The target is a Candida glabrata protein, or one domain of it, listed as "Candida glabrata strain CBS138 chromosome K complete sequence".

Target sequence: MVLEVVRNLLDEDINCASRRKSLIIVLGYDARSKLESLKNYKDEPLTVNSILRSRRDVHVLFLNSLQYIFMYLIKLEVQPDSHTHLVIYGLDSLINEMCQEDSLDLNQVRAANLIFQTAYRVSRQNQLQEVLFIAYDQKKWDKLEPLRKYWQEVC

Starting minibinder sequence: MSFFFNFSSDDEDDDDEMRKLMKPLMKILLEFLEESGSGSGEIISKLKKAIDENEDAAEDAFKDLMLNNPEIISTETLKKLFKEEIKKKKK

In silico complex, binder last:
């Protein structure tokens, strides 16, 4: 799943008509480890990490806490930059660390709402072309998807 | 072409940059809460202790505040504080 999204972000028109600049925020150790391990499973001369680091139209950030992704999104809101695409990978992992029950508790719902609201507000204010959330674990993500859809519609 | 780059910068550098912003903002926020009389004495005492102890305690206190006390810390207040901190860096 994440590999397909990264491949799509890396597939750009050589004629530069898209003018894409992507910010990829990778949340938590698990998501980072998966992204970095992609270089270990292919006979390709280039790893996904190597390609991402070599591209000037892609920036990758590794953040390990809900506080940091929230602070970063607020920073983007007050200090807009030239990115056109925002990709957030692994929010479900950080939310799941708060409580590992089958249903979301109140704090998990509050955290998810805060991050989704802020991300979509940044998207509107900075006129981003796309905001994309990528699940680390689809089963965990399924609990969050209704919240994400709500904020995508409201903002 | 054969590139075998790992990230040259430590990924802790990204967290470290955010951590460097967190503590000054929390100190300014704490001063704001004390001067305004907003927030309970328990919240203020917890923040003050956490700021003085270590960065992990400060981060947890900020998380609790952002999740459980939105009436005390609004997004508009945080944006205002971020703007002031960014201006200090724009020498």
């Amino acid at each position: 799943m994440v590999l397909e999204v990264v491949r799509n972000l890396l597939d750009e028109d050589i004629n530069c008509a898209s003018r894409r600049k992507s910010l990829i925020i990778v949340l938590g150790y698990d998501a980072r480890s998966k992204l970095e391990s992609l270089k270990n499973y292919k006979d390709e001369p280039l790893t996904v990490n190597s390609i991402l680091r070599s591209r000037r139209d892609v920036h990758v950030l590794f953040l390990n806490s809900l506080q940091y992704i929230f602070m970063y999104l607020i920073k983007l809101e007050v200090q807009p930059d030239s990115h056109t695409h925002l990709v957030i990978y692994g929010l479900d992992s950080l939310i799941n660390e708060m409580c590992q029950e089958d249903s979301l508790d109140l704090n998990q719902v509050r955290a998810a709402n805060l991050i989704f609201q802020t991300a979509y507000r940044v998207s509107r204010q900075n006129q981003l072309q796309e905001v994309l959330f990528i699940a680390y674990d689809q089963k965990k993500w399924d609990k969050l998807e209704p919240l994400r859809k709500y904020w995508q519609e409201v903002c | 072409m054969s590139f075998f780059f790992n990230f040259s910068s430590d990924d802790e550098d990204d967290d470290d940059e955010m951590r460097k912003l967190m503590k000054p903002l929390m100190k300014i926020l704490l001063e704001f809460l004390e001067e305004s009389g907003s927030g309970s004495g328990e919240i203020i005492s917890k923040l003050k202790k956490a700021i003085d102890e270590n960065e992990d305690a400060a981060e947890d206190a900020f998380k609790d505040l952002m999740l459980n006390n939105p009436e005390i810390i609004s997004t508009e207040t945080l944006k205002k504080l971020f703007k002031e901190e960014i201006k200090k860096k724009k020498k």

All structures are predicted, and each outcome comes from comparing computed interfaces rather than from measurement.

## Round 1: positions 9, 11 and 83

Taken together, the binder swaps serine 9 to glycine, aspartate 11 to glutamate and lysine 83 to phenylalanine are predicted to favor binding. Glu11 gives a binder loop a new salt bridge to target Arg32, while Gly9 stays unengaged. In helix 4, Phe83 keeps the contact with target Val78 and may better match its nonpolar surface. All three carry forward, their separate contributions unknown.

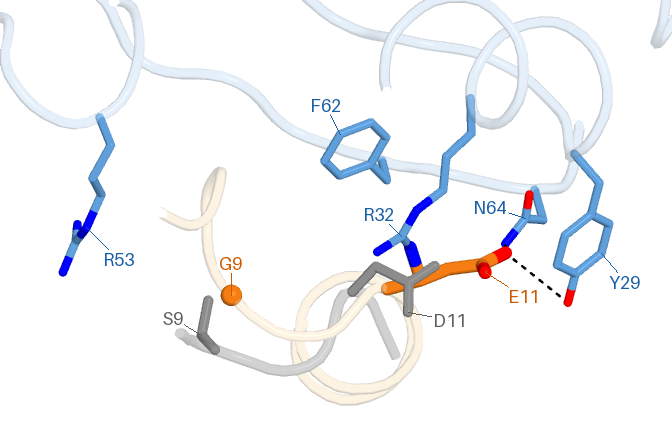
Aspartate 11 to glutamate and serine 9 to glycine near target Arg32 and Arg53, with old side chains gray, new ones orange and target residues blue. The close-ups each come from a single predicted structure, whose polar contacts are dashed; the text goes by what most predictions agree on, which may be fewer bonds.

## Round 2: positions 5, 63 and 82

With phenylalanine 5 to leucine, lysine 63 to serine and phenylalanine 82 to isoleucine, modelled binding drops sharply. Binder Leu5 forms no lasting contact, and Ser63 adds a hydrogen bond to target Gln67. The binder shifts, its Ile82 losing target Met71 and its Met66 losing target Leu66 and Gln67. Poorer packing may outweigh the added hydrogen bonding, and the swaps are discarded.

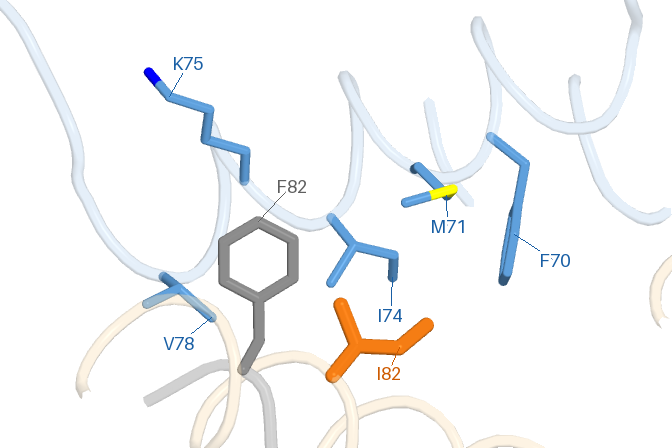
Phenylalanine 82 to isoleucine beside target Met71 and Ile74.

## Round 3: position 59

In the computational screen, glutamate 59 to lysine is predicted to strengthen binding. This helix 3 residue gives up a hydrogen bond to target Tyr68 but now lies against both Tyr68 and Gln67, keeping its backbone bond to the latter. Lysine's longer chain or its opposite charge may suit the site better. The swap is kept.

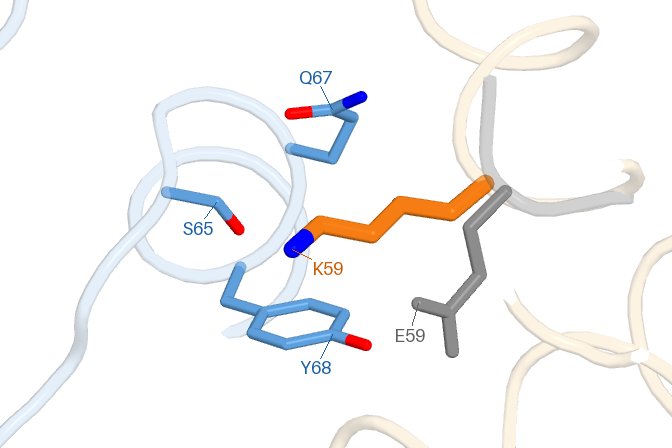
Glutamate 59 to lysine beside target Ser65, Gln67 and Tyr68.

## Round 4: positions 63, 75 and 82

The expectation is that lysine 63 to glycine, threonine 75 to proline and phenylalanine 82 to tyrosine leave binding about the same. Binder Tyr82 hydrogen-bonds to the backbone of target Met71 and meets Ile74 and Val78. However, binder Gly63 only grazes target Gln67, and Pro75 loses threonine's hydrogen bond to target Arg121. Gains and losses may cancel, and the set is not retained.

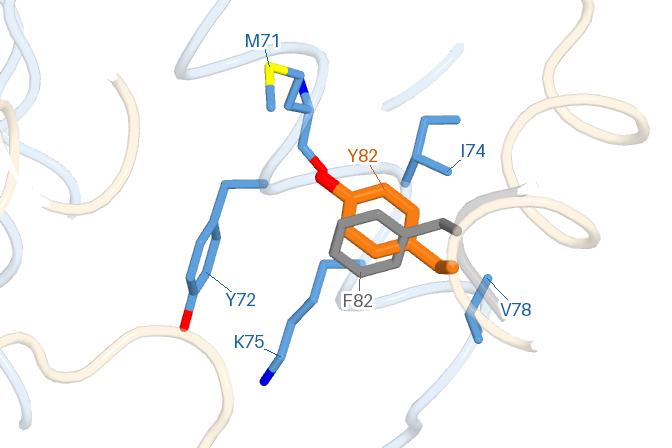
Phenylalanine 82 to tyrosine beside target Met71, Ile74 and Val78.

## Round 5: positions 5, 11 and 82

For phenylalanine 5 to leucine, glutamate 11 to aspartate and phenylalanine 82 to tyrosine, the computed change in binding is an increase. In the best design so far, binder Glu11 only brushes target Arg32, whereas Asp11 forms a salt bridge and a backbone hydrogen bond with it. Tyr82 again bonds to the target's Met71 backbone, and Leu5 keeps target Lys75 but loses Tyr72. All three are adopted, with none individually credited.

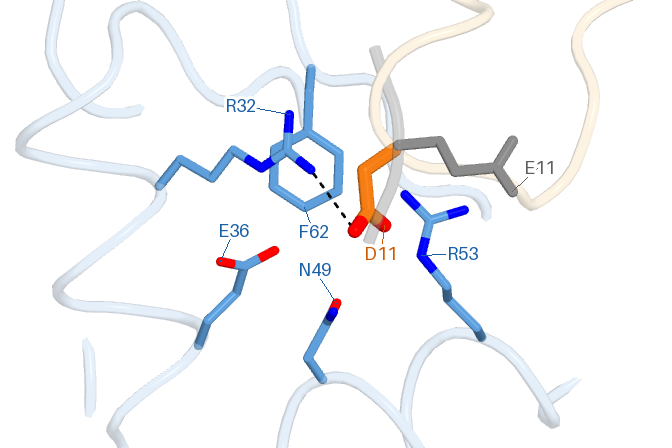
Glutamate 11 to aspartate near target Arg32 and Phe62.

## Round 6: positions 4, 25 and 63

As a group, phenylalanine 4 to histidine, leucine 25 to tyrosine and lysine 63 to tyrosine appear in the model to disfavor binding. Binder His4 loses target Lys75 and Tyr63 loses target Met98, while Tyr25 still meets target Met71. The binder moves, and its Phe7 leaves target Leu61 and Tyr72. Reduced packing is a plausible cause, and none is kept.

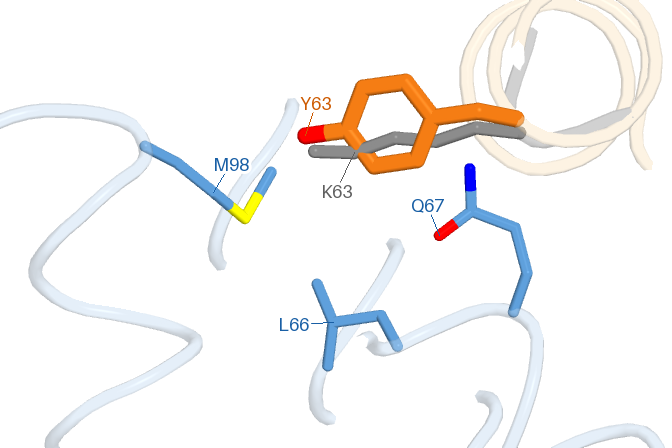
Lysine 63 to tyrosine near target Gln67 and Met98.

## Round 7: positions 4, 15 and 83

With phenylalanine 4 to leucine, aspartate 15 to glutamate and phenylalanine 83 to leucine, predicted binding falls. Binder Glu15 adds contact with target Leu63, and Leu83 rests on target Val78. Leu4, however, loses target Lys75, and neighboring loop contacts disappear as the binder shifts, perhaps outweighing those gains. The set is dropped.

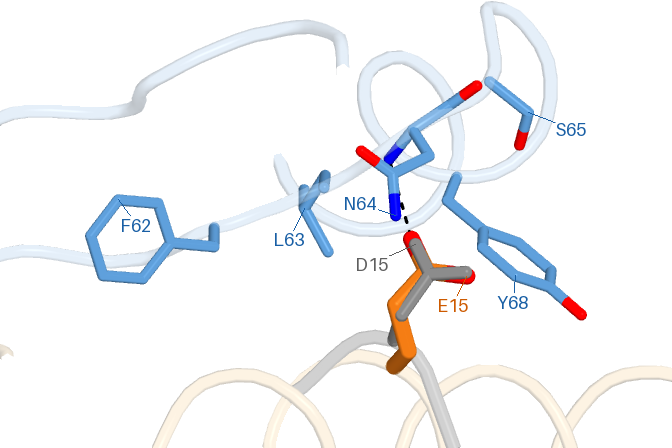
Aspartate 15 to glutamate beside target Leu63, Asn64 and Tyr68.

## Round 8: position 62

The screen predicts that phenylalanine 62 to valine greatly weakens binding. From binder helix 3, the ring spans target Gln67, Phe70 and Met71, whereas valine reaches only Gln67. The binder repositions and sheds loop contacts too. Valine is probably too small to cover this hydrophobic patch, and Phe62 stays.

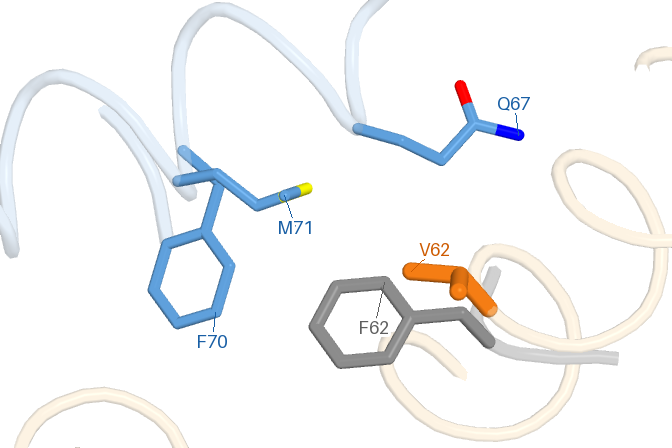
Phenylalanine 62 to valine near target Gln67, Phe70 and Met71.

## Round 9: position 4

Phenylalanine 4 to leucine, now alone, is expected to weaken binding. Contact with target Lys75 disappears, binder Phe7 leaves target Leu61 and Tyr72, and binder Gly9 loses its backbone bond to target Arg53. The ring may steady the loop in this particular design, and its removal could account for round 7. Phe4 is retained.

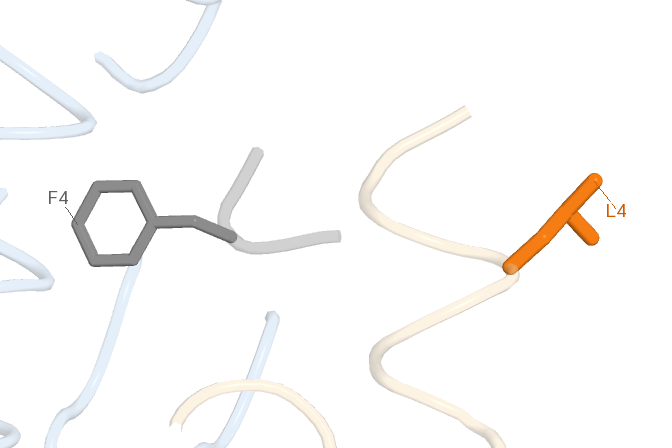
Phenylalanine 4 to leucine, with the old binder overlaid on the new pose and no target residue near enough to draw.

## Round 10: positions 24, 75 and 85

For proline 24 to valine, threonine 75 to proline and glutamate 85 to leucine, the predicted change in binding is an increase. Binder Thr75 by now only skims target Glu77, while Pro75 nestles against target Phe70, Ile74, Leu114 and Arg121. Nearby in helix 4, binder Leu78 gains target Met71. Better hydrophobic packing is a likely contributor, although Val24 and Leu85, which lack steady target contacts, could act indirectly. All three carry forward.

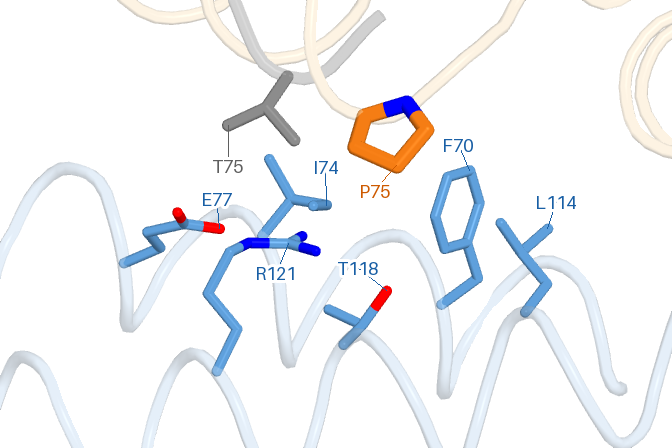
Threonine 75 to proline among target Phe70, Ile74, Leu114 and Arg121.

## Round 11: positions 62, 67 and 78

Taken together, phenylalanine 62 to lysine, leucine 67 to tryptophan and leucine 78 to phenylalanine are predicted to disfavor binding strongly. Binder Trp67 reaches target Leu66 and Met98, and Phe78 keeps leucine's partners. But Lys62 loses target Met71, and binder Lys59 loses its bonds to target Ser65 and Gln67. Replacing the ring at 62 with a charge probably contributes. The swaps are rejected.

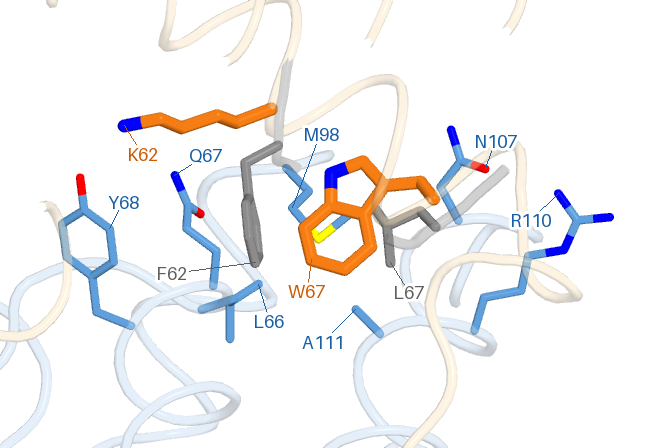
Leucine 67 to tryptophan and phenylalanine 62 to lysine near target Gln67, Met98 and Arg110.

## Round 12: position 82

With tyrosine 82 to phenylalanine, modelled binding holds about steady. The hydrogen bond to the target's Met71 backbone goes, but the ring still covers target Ile74, Lys75 and Val78. This suggests that the hydroxyl adds little. The best design so far keeps Tyr82.

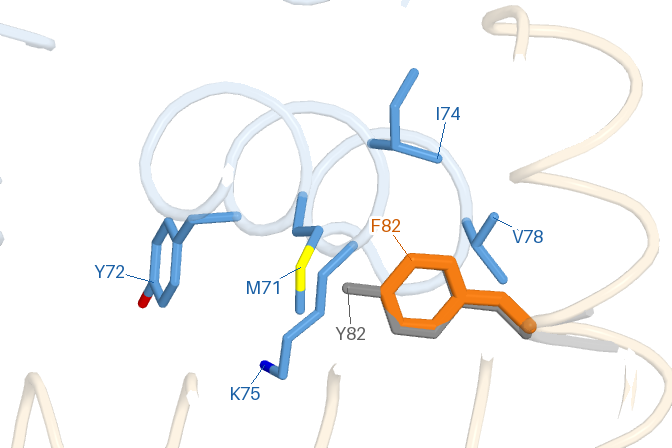
Tyrosine 82 to phenylalanine beside target Met71, Ile74, Lys75 and Val78.

## Round 13: positions 4, 13 and 63

In the screen, phenylalanine 4 to leucine, aspartate 13 to serine and lysine 63 to glycine are predicted to leave binding roughly unchanged. Binder Leu4 loses target Tyr72, Gly63 loses target Met98 and most contact with Gln67, and Ser13 stays unengaged. New packing of binder Met22 on target Gln67 and binder Lys59 on target Ser65 may compensate. None is adopted.

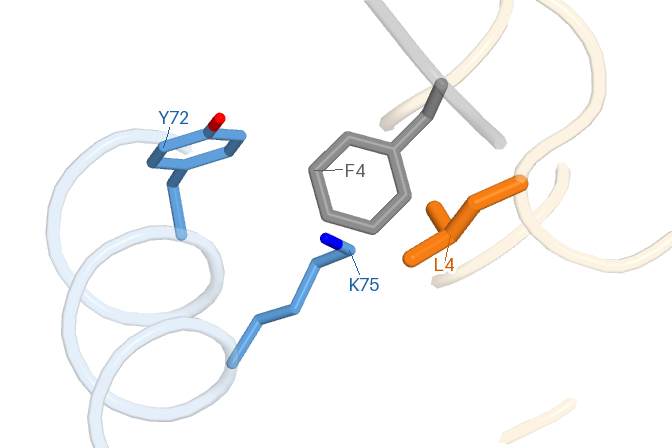
Phenylalanine 4 to leucine near target Tyr72 and Lys75.

## Round 14: position 13

Aspartate 13 to glutamate is expected to make little difference to binding. Neither residue holds on to the target from this loop position, and the charge is conserved, which fits the neutral result. The binder keeps Asp13.

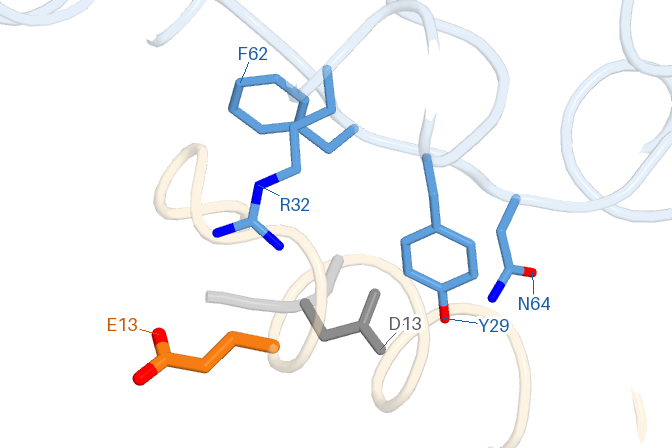
Aspartate 13 to glutamate near target Arg32, Phe62 and Asn64.

## Round 15: positions 4, 67 and 82

For phenylalanine 4 to valine, leucine 67 to tryptophan and tyrosine 82 to tryptophan, the computed change in binding is a large decrease. Binder Val4 loses target Tyr72, Trp67 trades target Arg110 for Met98, and Trp82 preserves tyrosine's contacts. Binder Leu21, Lys63 and Met66 each lose some packing. The bulky rings may disturb the fit, but the contacts do not clearly explain so large a fall. The set is discarded.

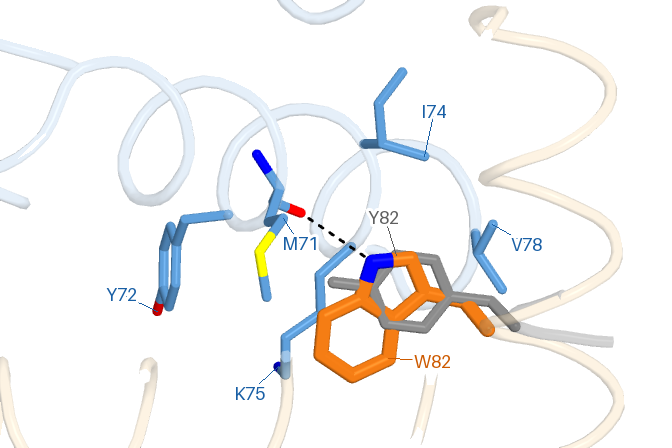
Tyrosine 82 to tryptophan beside target Met71, Ile74, Lys75 and Val78.

## Round 16: positions 13, 62 and 83

Together, aspartate 13 to glycine, phenylalanine 62 to tryptophan and phenylalanine 83 to alanine appear binding-neutral in the model. Although the binder shifts, Trp62 still covers target Gln67 and Met71, suggesting that another large ring can serve here. Ala83 gives up target Val78, and Gly13 stays unengaged. The swaps are not carried forward.

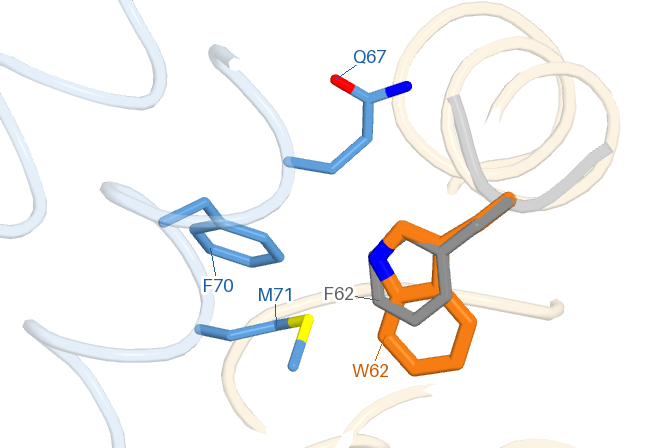
Phenylalanine 62 to tryptophan beside target Gln67, Phe70 and Met71.

## Round 17: positions 4, 5 and 12

With phenylalanine 4 to leucine, leucine 5 to glutamate and glutamate 12 to methionine, predicted binding stays about level. Binder Leu4 loses target Tyr72, Met12 loses a faint contact with target Arg32, and position 5 remains free. These loop side chains seem to matter little in this design, which is left as it was.

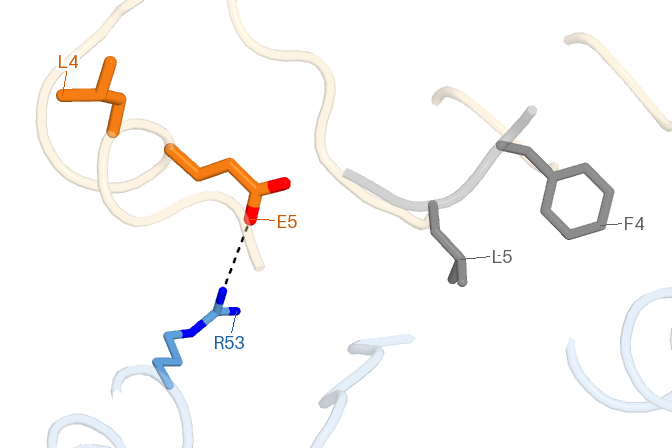
Phenylalanine 4 to leucine and leucine 5 to glutamate near target Arg53, with the old binder overlaid on the new pose.

## The final design

The overall best design comes from round 10 and is predicted to bind far better than the start. It carries Leu5, Gly9, Val24, Lys59, Pro75, Tyr82, Phe83 and Leu85, with position 11 back at aspartate.

Final sequence: MSFFLNFSGDDEDDDDEMRKLMKVLMKILLEFLEESGSGSGEIISKLKKAIDENEDAAKDAFKDLMLNNPEIISPETLKKLYFELIKKKKK

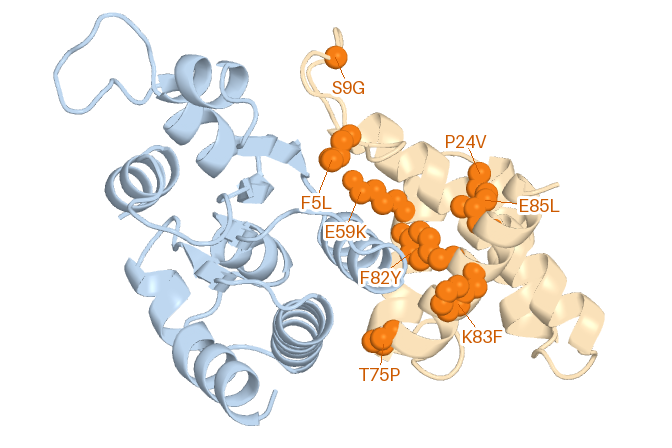
The final complex, with the target pale blue, the binder pale orange and side chains that differ from the start as orange spheres.

## What the predictions favor

The predictions favor hydrophobic cover for the target helix bearing Tyr68, Phe70, Met71 and Ile74, supplied by binder Met18, Met22, Phe62, Met66, Pro75, Leu78 and Tyr82. Single swaps support a large aromatic at binder position 62, lysine over glutamate at 59, and either tyrosine or phenylalanine at 82. Proline fits at 75, though it is never tested alone.

Polar contacts border this core. Binder Asp14 and Asp15 bond to the target backbone at Phe62 and Asn64, binder Asn68 bonds to target Arg110, and binder Lys79 pairs with target Glu77. Their individual importance is untested.

The clearest thing to avoid is losing the ring at binder position 62. Tryptophan at 67 and isoleucine or tryptophan at 82 also warrant caution, although each fares badly only alongside other swaps. Phenylalanine is the safer choice at 4, with a predicted benefit that depends on the rest of the binder.